Biochemist: The site is a helical surface rich in leucine, isoleucine and valine, with acidic side chains along it. How does a small binder cover the greasy part while living with those charges? The target is a WXG100 family type VII secretion target from an unclassified Candidatus Epulonipiscium, possibly just one domain of it.

Target sequence: MDIDKFKICIDQAILISEQIHSLEDRIEQGWEGRSAVALKEVLARQRNQLFDLISDLRTLMNSVECVIDEIAYEEMQALLNQY

Starting minibinder, 63 residues: MSKAEQFREIVSSNPQLQKAVDESGGGDENLDAIEKAEEEGDNEAKKEAAISFLSVVMTLALQ

The predicted pose of the binder on its target:
């Protein structure tokens, strides 16, 4: 599995976080949602937990990309120094 | 300084990630494989273990 598929997974998780935020905003706008305060708080908590997870997963993915890039750089240097 | 140590630090900073690694039988094995590949200078093994670690962590954390 290449690293680009992990980038797609992170992008999809970010879209979900944005959809949760949109739901929070729609609940905020409605007068019908007086009992929805608890739901909005649950959604905000889930969005915050998802945001923290996405941030750490992206950090890990960036570290894996660095490993791949460092190996590619070393292979290029070895090729240039062939004897 | 080692890549395995860097990955452990990232995971330990997030309880959800640490839990996912602890519940996985493959998380610690992949980190050990990264350390072994670094000691042996086996770049392909290092790359494979790093990608496998990321795959395990992402699968479990995003469930």
């Amino acid at each position: 599995m290449d690293i680009d598929k992990f980038k797609i997974c992170i992008d999809q998780a970010i879209l979900i976080s944005e959809q949760i935020h949109s739901l929070e905003d729609r609940i905020e706008q409605g007068w019908e949602g007086r009992s929805a305060v608890a739901l909005k708080e649950v959604l905000a908590r889930q969005r915050n937990q998802l945001f923290d997870l996405i941030s750490d997963l992206r950090t890990l993915m960036n570290s894996v990309e660095c490993v791949i890039d460092e190996i590619a750089y070393e292979e290029m240097q070895a090729l240039l120094n062939q004897y | 300084m080692s890549k395995a140590e860097q990955f452990r630090e990232i995971v330990s900073s997030n309880p959800q990630l640490q839990k996912a690694v602890d519940e996985s039988g493959g998380g610690d094995e992949n980190l050990d494989a990264i350390e072994k590949a670094e000691e042996e200078g086996d770049n392909e093994a290092k790359k494979e273990a790093a990608i496998s670690f990321l795959s395990v962590v992402m699968t479990l954390a995003l469930q």

Structural biologist: The structures and all changes in binding come from computation, not measurement. The binder mainly uses helices 1 and 4, with help from helix 2 and a loop. Each mutant is compared with the parent, the best design so far, and the mutations are always in the binder.

Biochemist: Take L54I. Leu54, on helix 4, sits against the target's Phe6, Leu60, Met61 and Val64. Does its isomer do the same job?

Structural biologist: The modelled interface deteriorates, so Leu54 stays. Ile54 keeps the other partners but misses Met61, and the binder's Val57 loses the target's Leu60. Branching closer to the backbone probably gives a poorer shape for this patch.

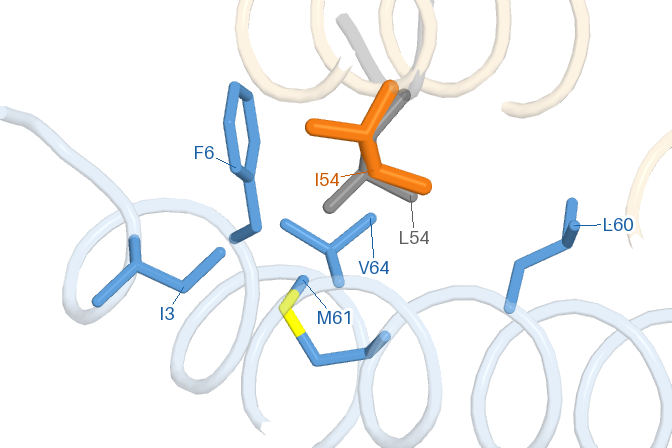
L54I beside the target's Phe6, Leu60, Met61 and Val64, with the old side chain gray, the new one orange and target residues blue. Each close-up shows one of several predicted models, with close polar atoms joined by dashes; the discussion ignores those that don't recur across predictions.

Biochemist: What about L54E, at that same hydrophobic spot?

Structural biologist: This mutant is predicted to bind far worse and is dropped. It cannot be placed reliably on the target, so there are no new contacts to describe. A carboxylate here would presumably give up its water with no positive partner to compensate.

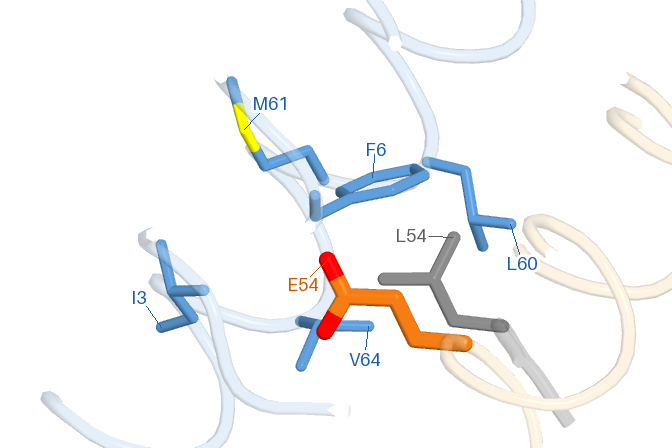
L54E with the target's Phe6, Leu60, Met61 and Val64.

Biochemist: On helix 1, Ile10 touches the target's Thr59 and Leu60. What does I10L do?

Structural biologist: Predicted binding is essentially unchanged, and the parent keeps Ile10. Leucine holds both contacts and also reaches the target's Asp56. This position seems less particular about branching than position 54.

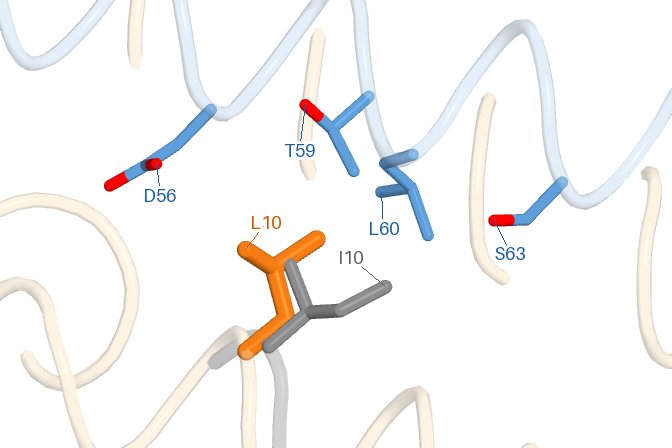
I10L near the target's Asp56, Thr59 and Leu60.

Biochemist: F53W and S55L come together on helix 4, where Phe53 meets the target's Leu60 and Ser55 its Phe6. What happens?

Structural biologist: The modelled interface deteriorates sharply, and neither is kept. No dependable binding arrangement emerges. Both replacements are larger and may crowd the space between helices, but either one could be responsible.

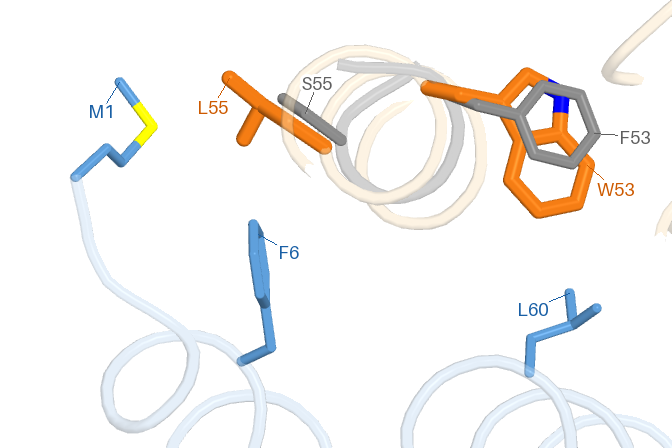
F53W and S55L with the target's Met1, Phe6 and Leu60.

Biochemist: Lys3, on helix 1, lies against the target's Val67 and forms a salt bridge with its Glu70. How does K3R fare?

Structural biologist: It is predicted to bind better and becomes the parent. Arg3 has the same partners, so the contacts alone don't explain the gain. Its broad guanidinium group may pair with the carboxylate more comfortably.

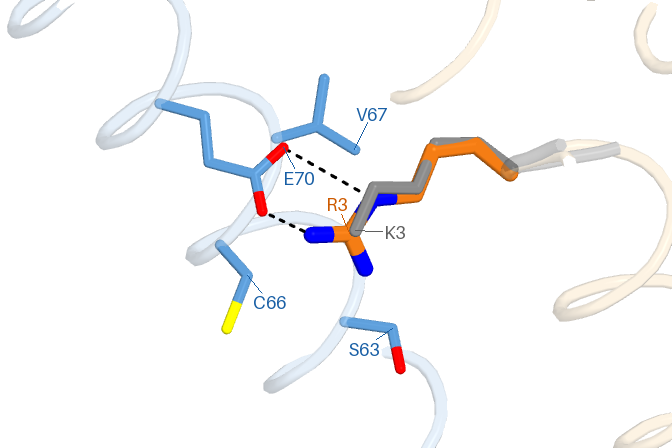
K3R alongside the target's Val67 and Glu70.

Biochemist: Gly26, in helix 3, has no persistent contact with the target. What comes of G26E?

Structural biologist: The modelled interface improves, and Glu26 is carried forward. It makes no lasting contact either, and a hydrogen bond that the parent makes from Gln16 to the backbone of the target's Gln49 disappears. Any explanation is indirect: glutamate favors a helix more than glycine does, so it may steady the binder's fold.

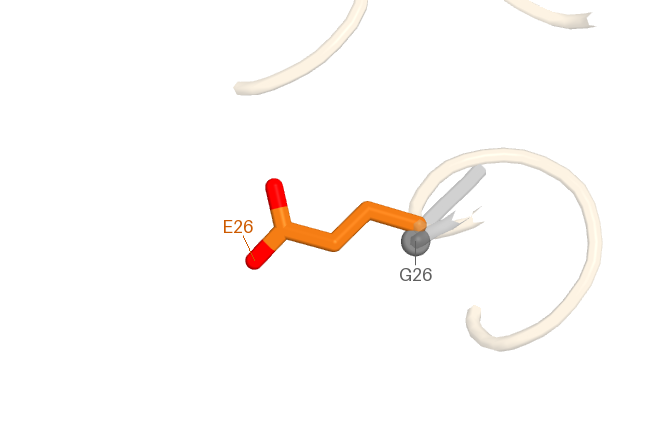
G26E, with no target residue near enough to draw.

Biochemist: On helix 4, Ala50 touches the target's Val64, and Ala61 its Leu53. What about A50F with A61V?

Structural biologist: The pair is predicted to bind worse, so both alanines remain. Phe50 adds the target's Val67 and Val61 adds its Leu57, while the binder's Gln16 regains its hydrogen bond. However, the binder's Lys46 loses the target's Val67, and Val57 loses Leu60. The added bulk may displace existing packing, though the two mutations can't be judged separately.

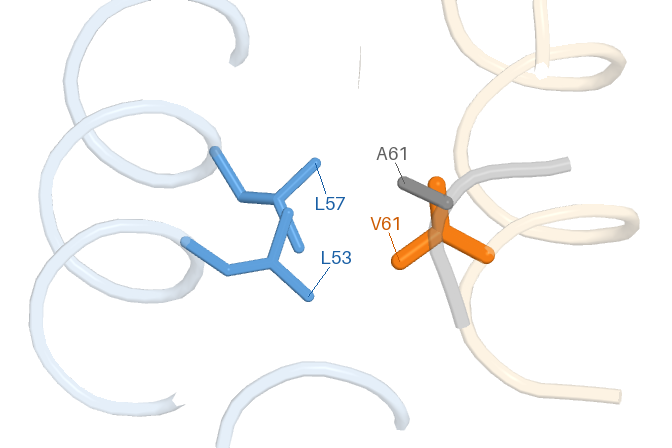
A61V next to the target's Leu53 and Leu57.

Biochemist: Asp28, in helix 3, makes no regular contact with the target. And D28E?

Structural biologist: The prediction hardly moves, and Asp28 stays. Glu28 also remains clear of the target, so keeping the charge and adding a methylene probably changes little that matters.

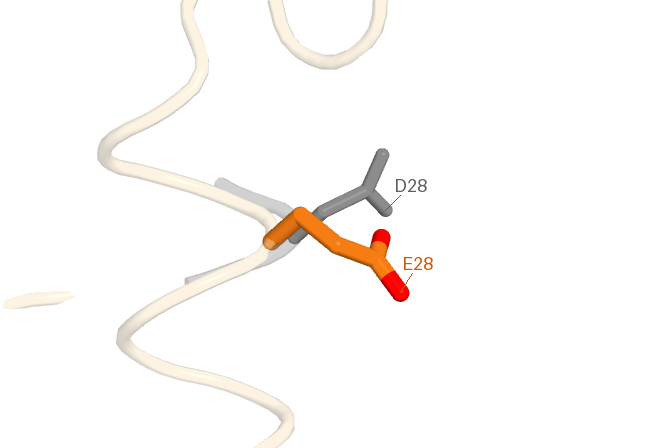
D28E, with no target residue close enough to show.

Biochemist: The loop residue Asn14 rests against the target's Asp56 and hydrogen-bonds to it, while Ala61 touches the target's Leu53. What do N14R and A61E do together?

Structural biologist: They make the modelled interface deteriorate and are discarded. Arg14 forms a salt bridge with Asp56 and reaches the target's Thr59, and Glu61 lies against Leu53 and Leu57. Among other shifts, the binder's Ile10 loses the target's Leu60, and Leu17 loses Leu53. The cost could come from disturbed packing, from an acid among leucines, or both.

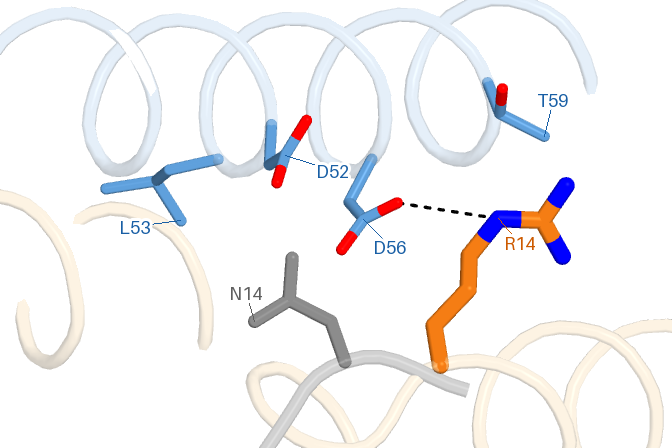
N14R with the target's Asp52, Leu53, Asp56 and Thr59.

Biochemist: In the parent, Lys47 on helix 4 runs along the target's Ile68 and Ile71. How does K47M compare?

Structural biologist: Predicted binding is worse, and the lysine is retained. Met47 keeps Ile68 but trades Ile71 for the target's Met1. Lysine's carbon chain already offers a hydrophobic surface, and its charge may suit the acidic end of this target helix.

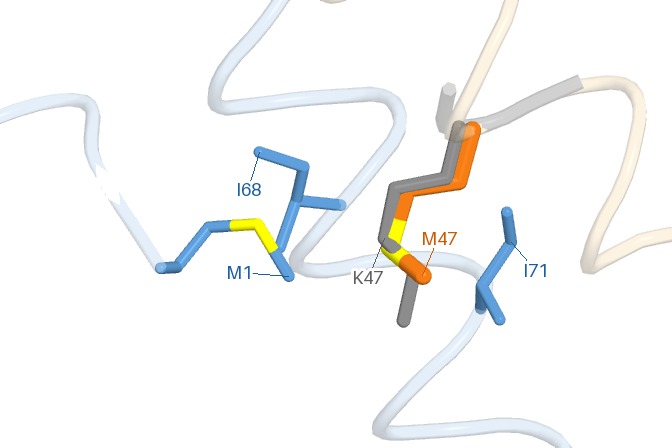
K47M among the target's Met1, Ile68 and Ile71.

Biochemist: Consider R3A with K46L. Arg3 contacts the target's Val67 and Glu70, and Lys46 on helix 4 also touches Val67.

Structural biologist: This mutant is predicted to bind about as well as the parent, which stays in place. Ala3 only grazes Val67 and has no salt bridge, while Leu46 covers Val67 and the target's Ile71. A gain at one position may offset a loss at the other. In this combination, at least, the salt bridge appears dispensable.

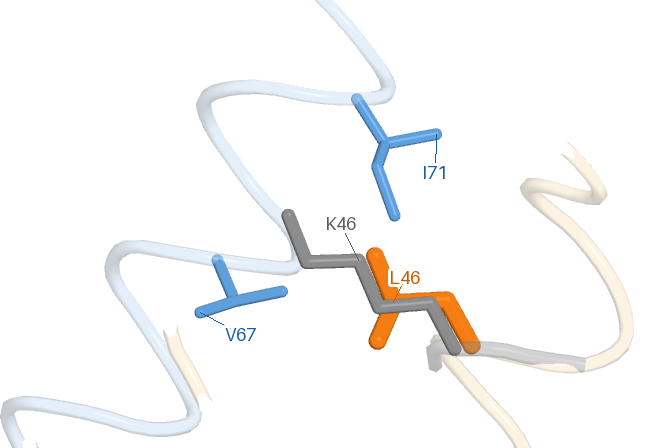
K46L beside the target's Val67 and Ile71.

Biochemist: Neither Val21 in helix 2 nor Asn30 in helix 3 stays in contact with the target. What follows from V21F with N30Y?

Structural biologist: The modelled interface improves, giving a new parent with both mutations. Neither ring settles against the target. Instead, the binder's Gln16 hydrogen-bonds to the backbone of the target's Gln49 and touches Leu53, and the binder's Leu17 gains Asp56. The rings may adjust the binder's own packing and so position helix 2, but I can't credit either individually.

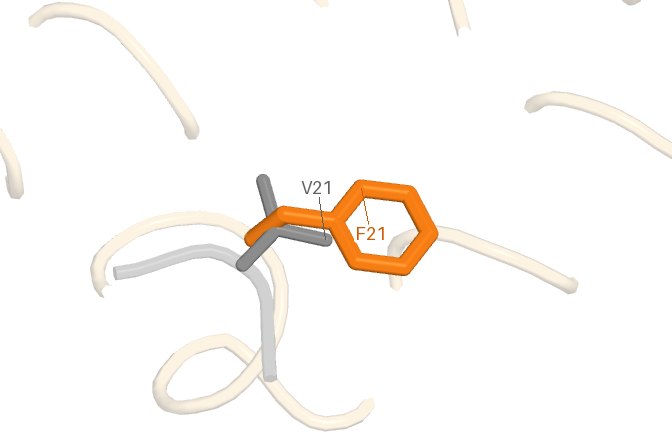
V21F, with no target residue within drawing distance.

Biochemist: Phe7, on helix 1, covers the target's Leu60, Ser63 and Val64. What is the result of F7E?

Structural biologist: Predicted binding is far worse, with no trustworthy placement on the target, so Phe7 stays. The likely trouble is exchanging a broad nonpolar ring for a charge against leucine and valine.

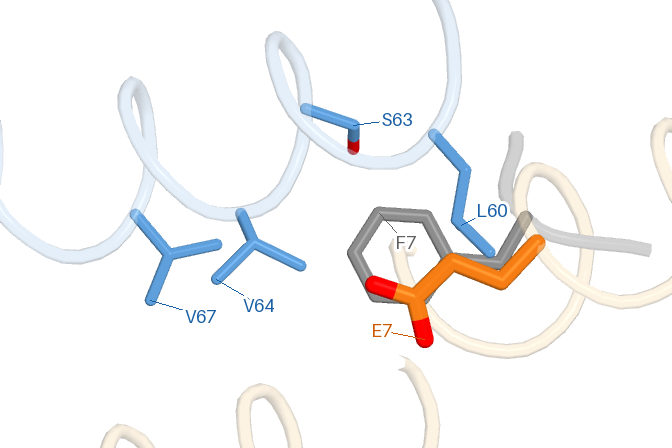
F7E with the target's Leu60, Ser63, Val64 and Val67.

Biochemist: Back to Ile10 and its contacts with the target's Thr59 and Leu60. What about I10T?

Structural biologist: Here the modelled interface deteriorates, and isoleucine remains. Thr10 touches the same residues, so a change of partners isn't the explanation. Since leucine is tolerated, the position probably wants more hydrocarbon than the smaller, polar threonine supplies.

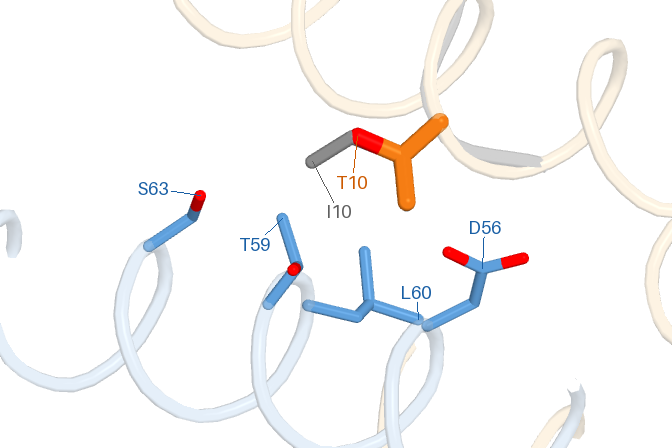
I10T near the target's Asp56, Thr59 and Leu60.

Biochemist: Glu44, on helix 4, sits near the like charge of the target's Glu75. What if E44K accompanies L54E, at the leucine facing the target's Phe6, Leu60, Met61 and Val64?

Structural biologist: The mutant is predicted to bind much worse and is set aside. Its position on the target is uncertain. L54E alone does comparable damage in an earlier parent and is probably sufficient here, which leaves the value of E44K unknown.

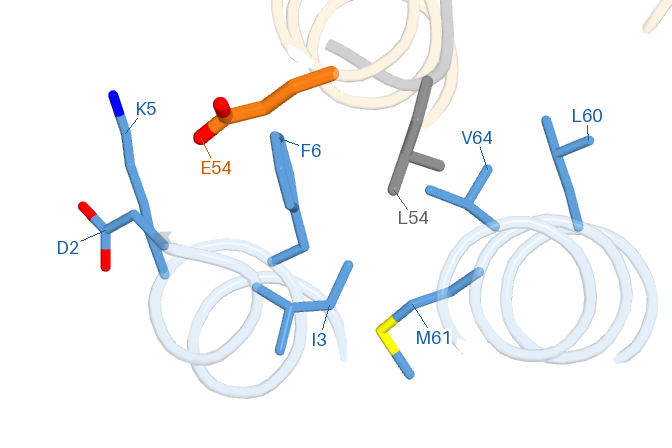
L54E laid onto the earlier design's pose, with the target's Phe6, Leu60, Met61 and Val64.

Biochemist: Asn14 hydrogen-bonds to the target's Asp56, and Val57 on helix 4 touches its Leu60. How do N14K and V57Q fare?

Structural biologist: Binding is expected to be worse, and the parent is unchanged. Lys14 makes a salt bridge with Asp56 and reaches the target's Thr59, while Gln57 still touches Leu60. But the binder's Phe7 shifts from Leu60 toward Val67, Gln16 loses its hydrogen bond, and Leu17 loses the target's Leu53, as it does in the Arg14 mutant. A long cation may unsettle this region, although neither mutant isolates position 14, and glutamine may suit Leu60 poorly.

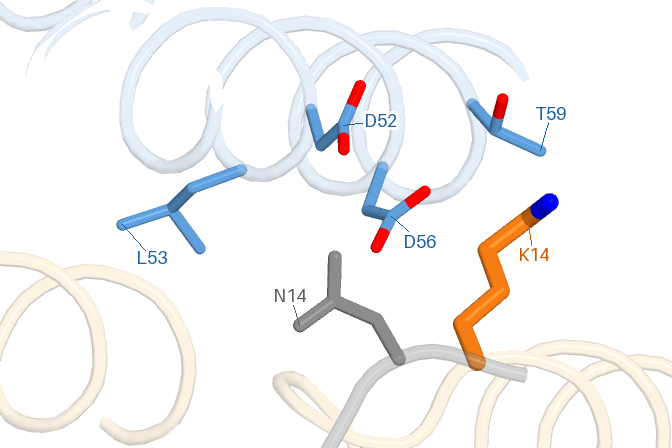
N14K with the target's Asp52, Leu53, Asp56 and Thr59.

Biochemist: Gln16, on helix 2, hydrogen-bonds to the backbone of the target's Gln49 and touches its Leu53. What does Q16F do?

Structural biologist: The modelled interface deteriorates greatly, so Gln16 is kept. Phe16 finds no stable contact with the target, and the binder's Ile51 loses the target's Phe6. The ring cannot replace the amide's hydrogen bond, but an earlier parent manages without that bond, so poor accommodation of the ring may also matter.

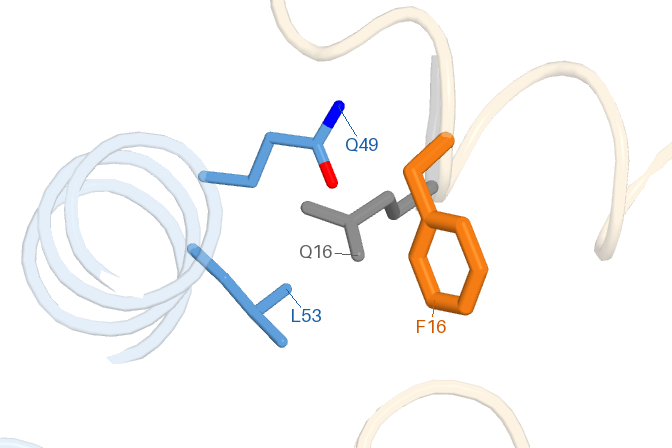
Q16F with the target's Gln49 and Leu53.

Biochemist: Which design comes out best overall?

Structural biologist: The one carrying K3R, V21F, G26E and N30Y. It is predicted to bind far better than the start, and its interface is modelled with confidence. Of the mutated residues, only Arg3 consistently touches the target.

Its sequence: MSRAEQFREIVSSNPQLQKAFDESGEGDEYLDAIEKAEEEGDNEAKKEAAISFLSVVMTLALQ

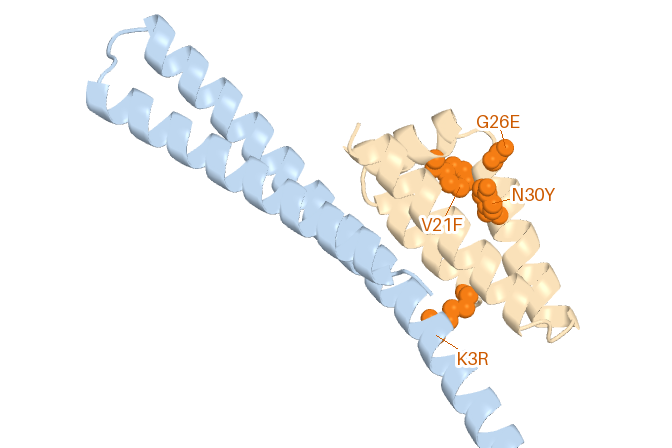
The whole final complex, with the target pale blue, the binder pale orange and side chains that differ from the start as orange spheres.

Biochemist: So what does this target want from a binder?

Structural biologist: The predictions favor well-fitted hydrophobic side chains over the target's Phe6, Leu60, Met61 and Val64: leucine at binder position 54, phenylalanine at 7, and isoleucine or leucine at 10. The binder's Leu17, Ile51, Phe53, Val57 and Met58 extend that surface.

Around it, they favor Gln16 by the target's Gln49, Lys47 along its Ile68 and Ile71, and arginine over lysine at position 3, facing its Glu70. Asn14 is worth keeping by the target's Asp56, though its replacements appear only in pairs. Away from the interface, Glu26 and the Phe21 and Tyr30 pair seem to help indirectly.

The predictions argue against acids at 7 or 54, isoleucine at 54, threonine at 10, phenylalanine at 16 and methionine at 47. They also disfavor enlarging 53 and 55 together, or 50 and 61 together. An added contact or salt bridge is no guarantee of a predicted gain, especially when the surrounding packing gives way.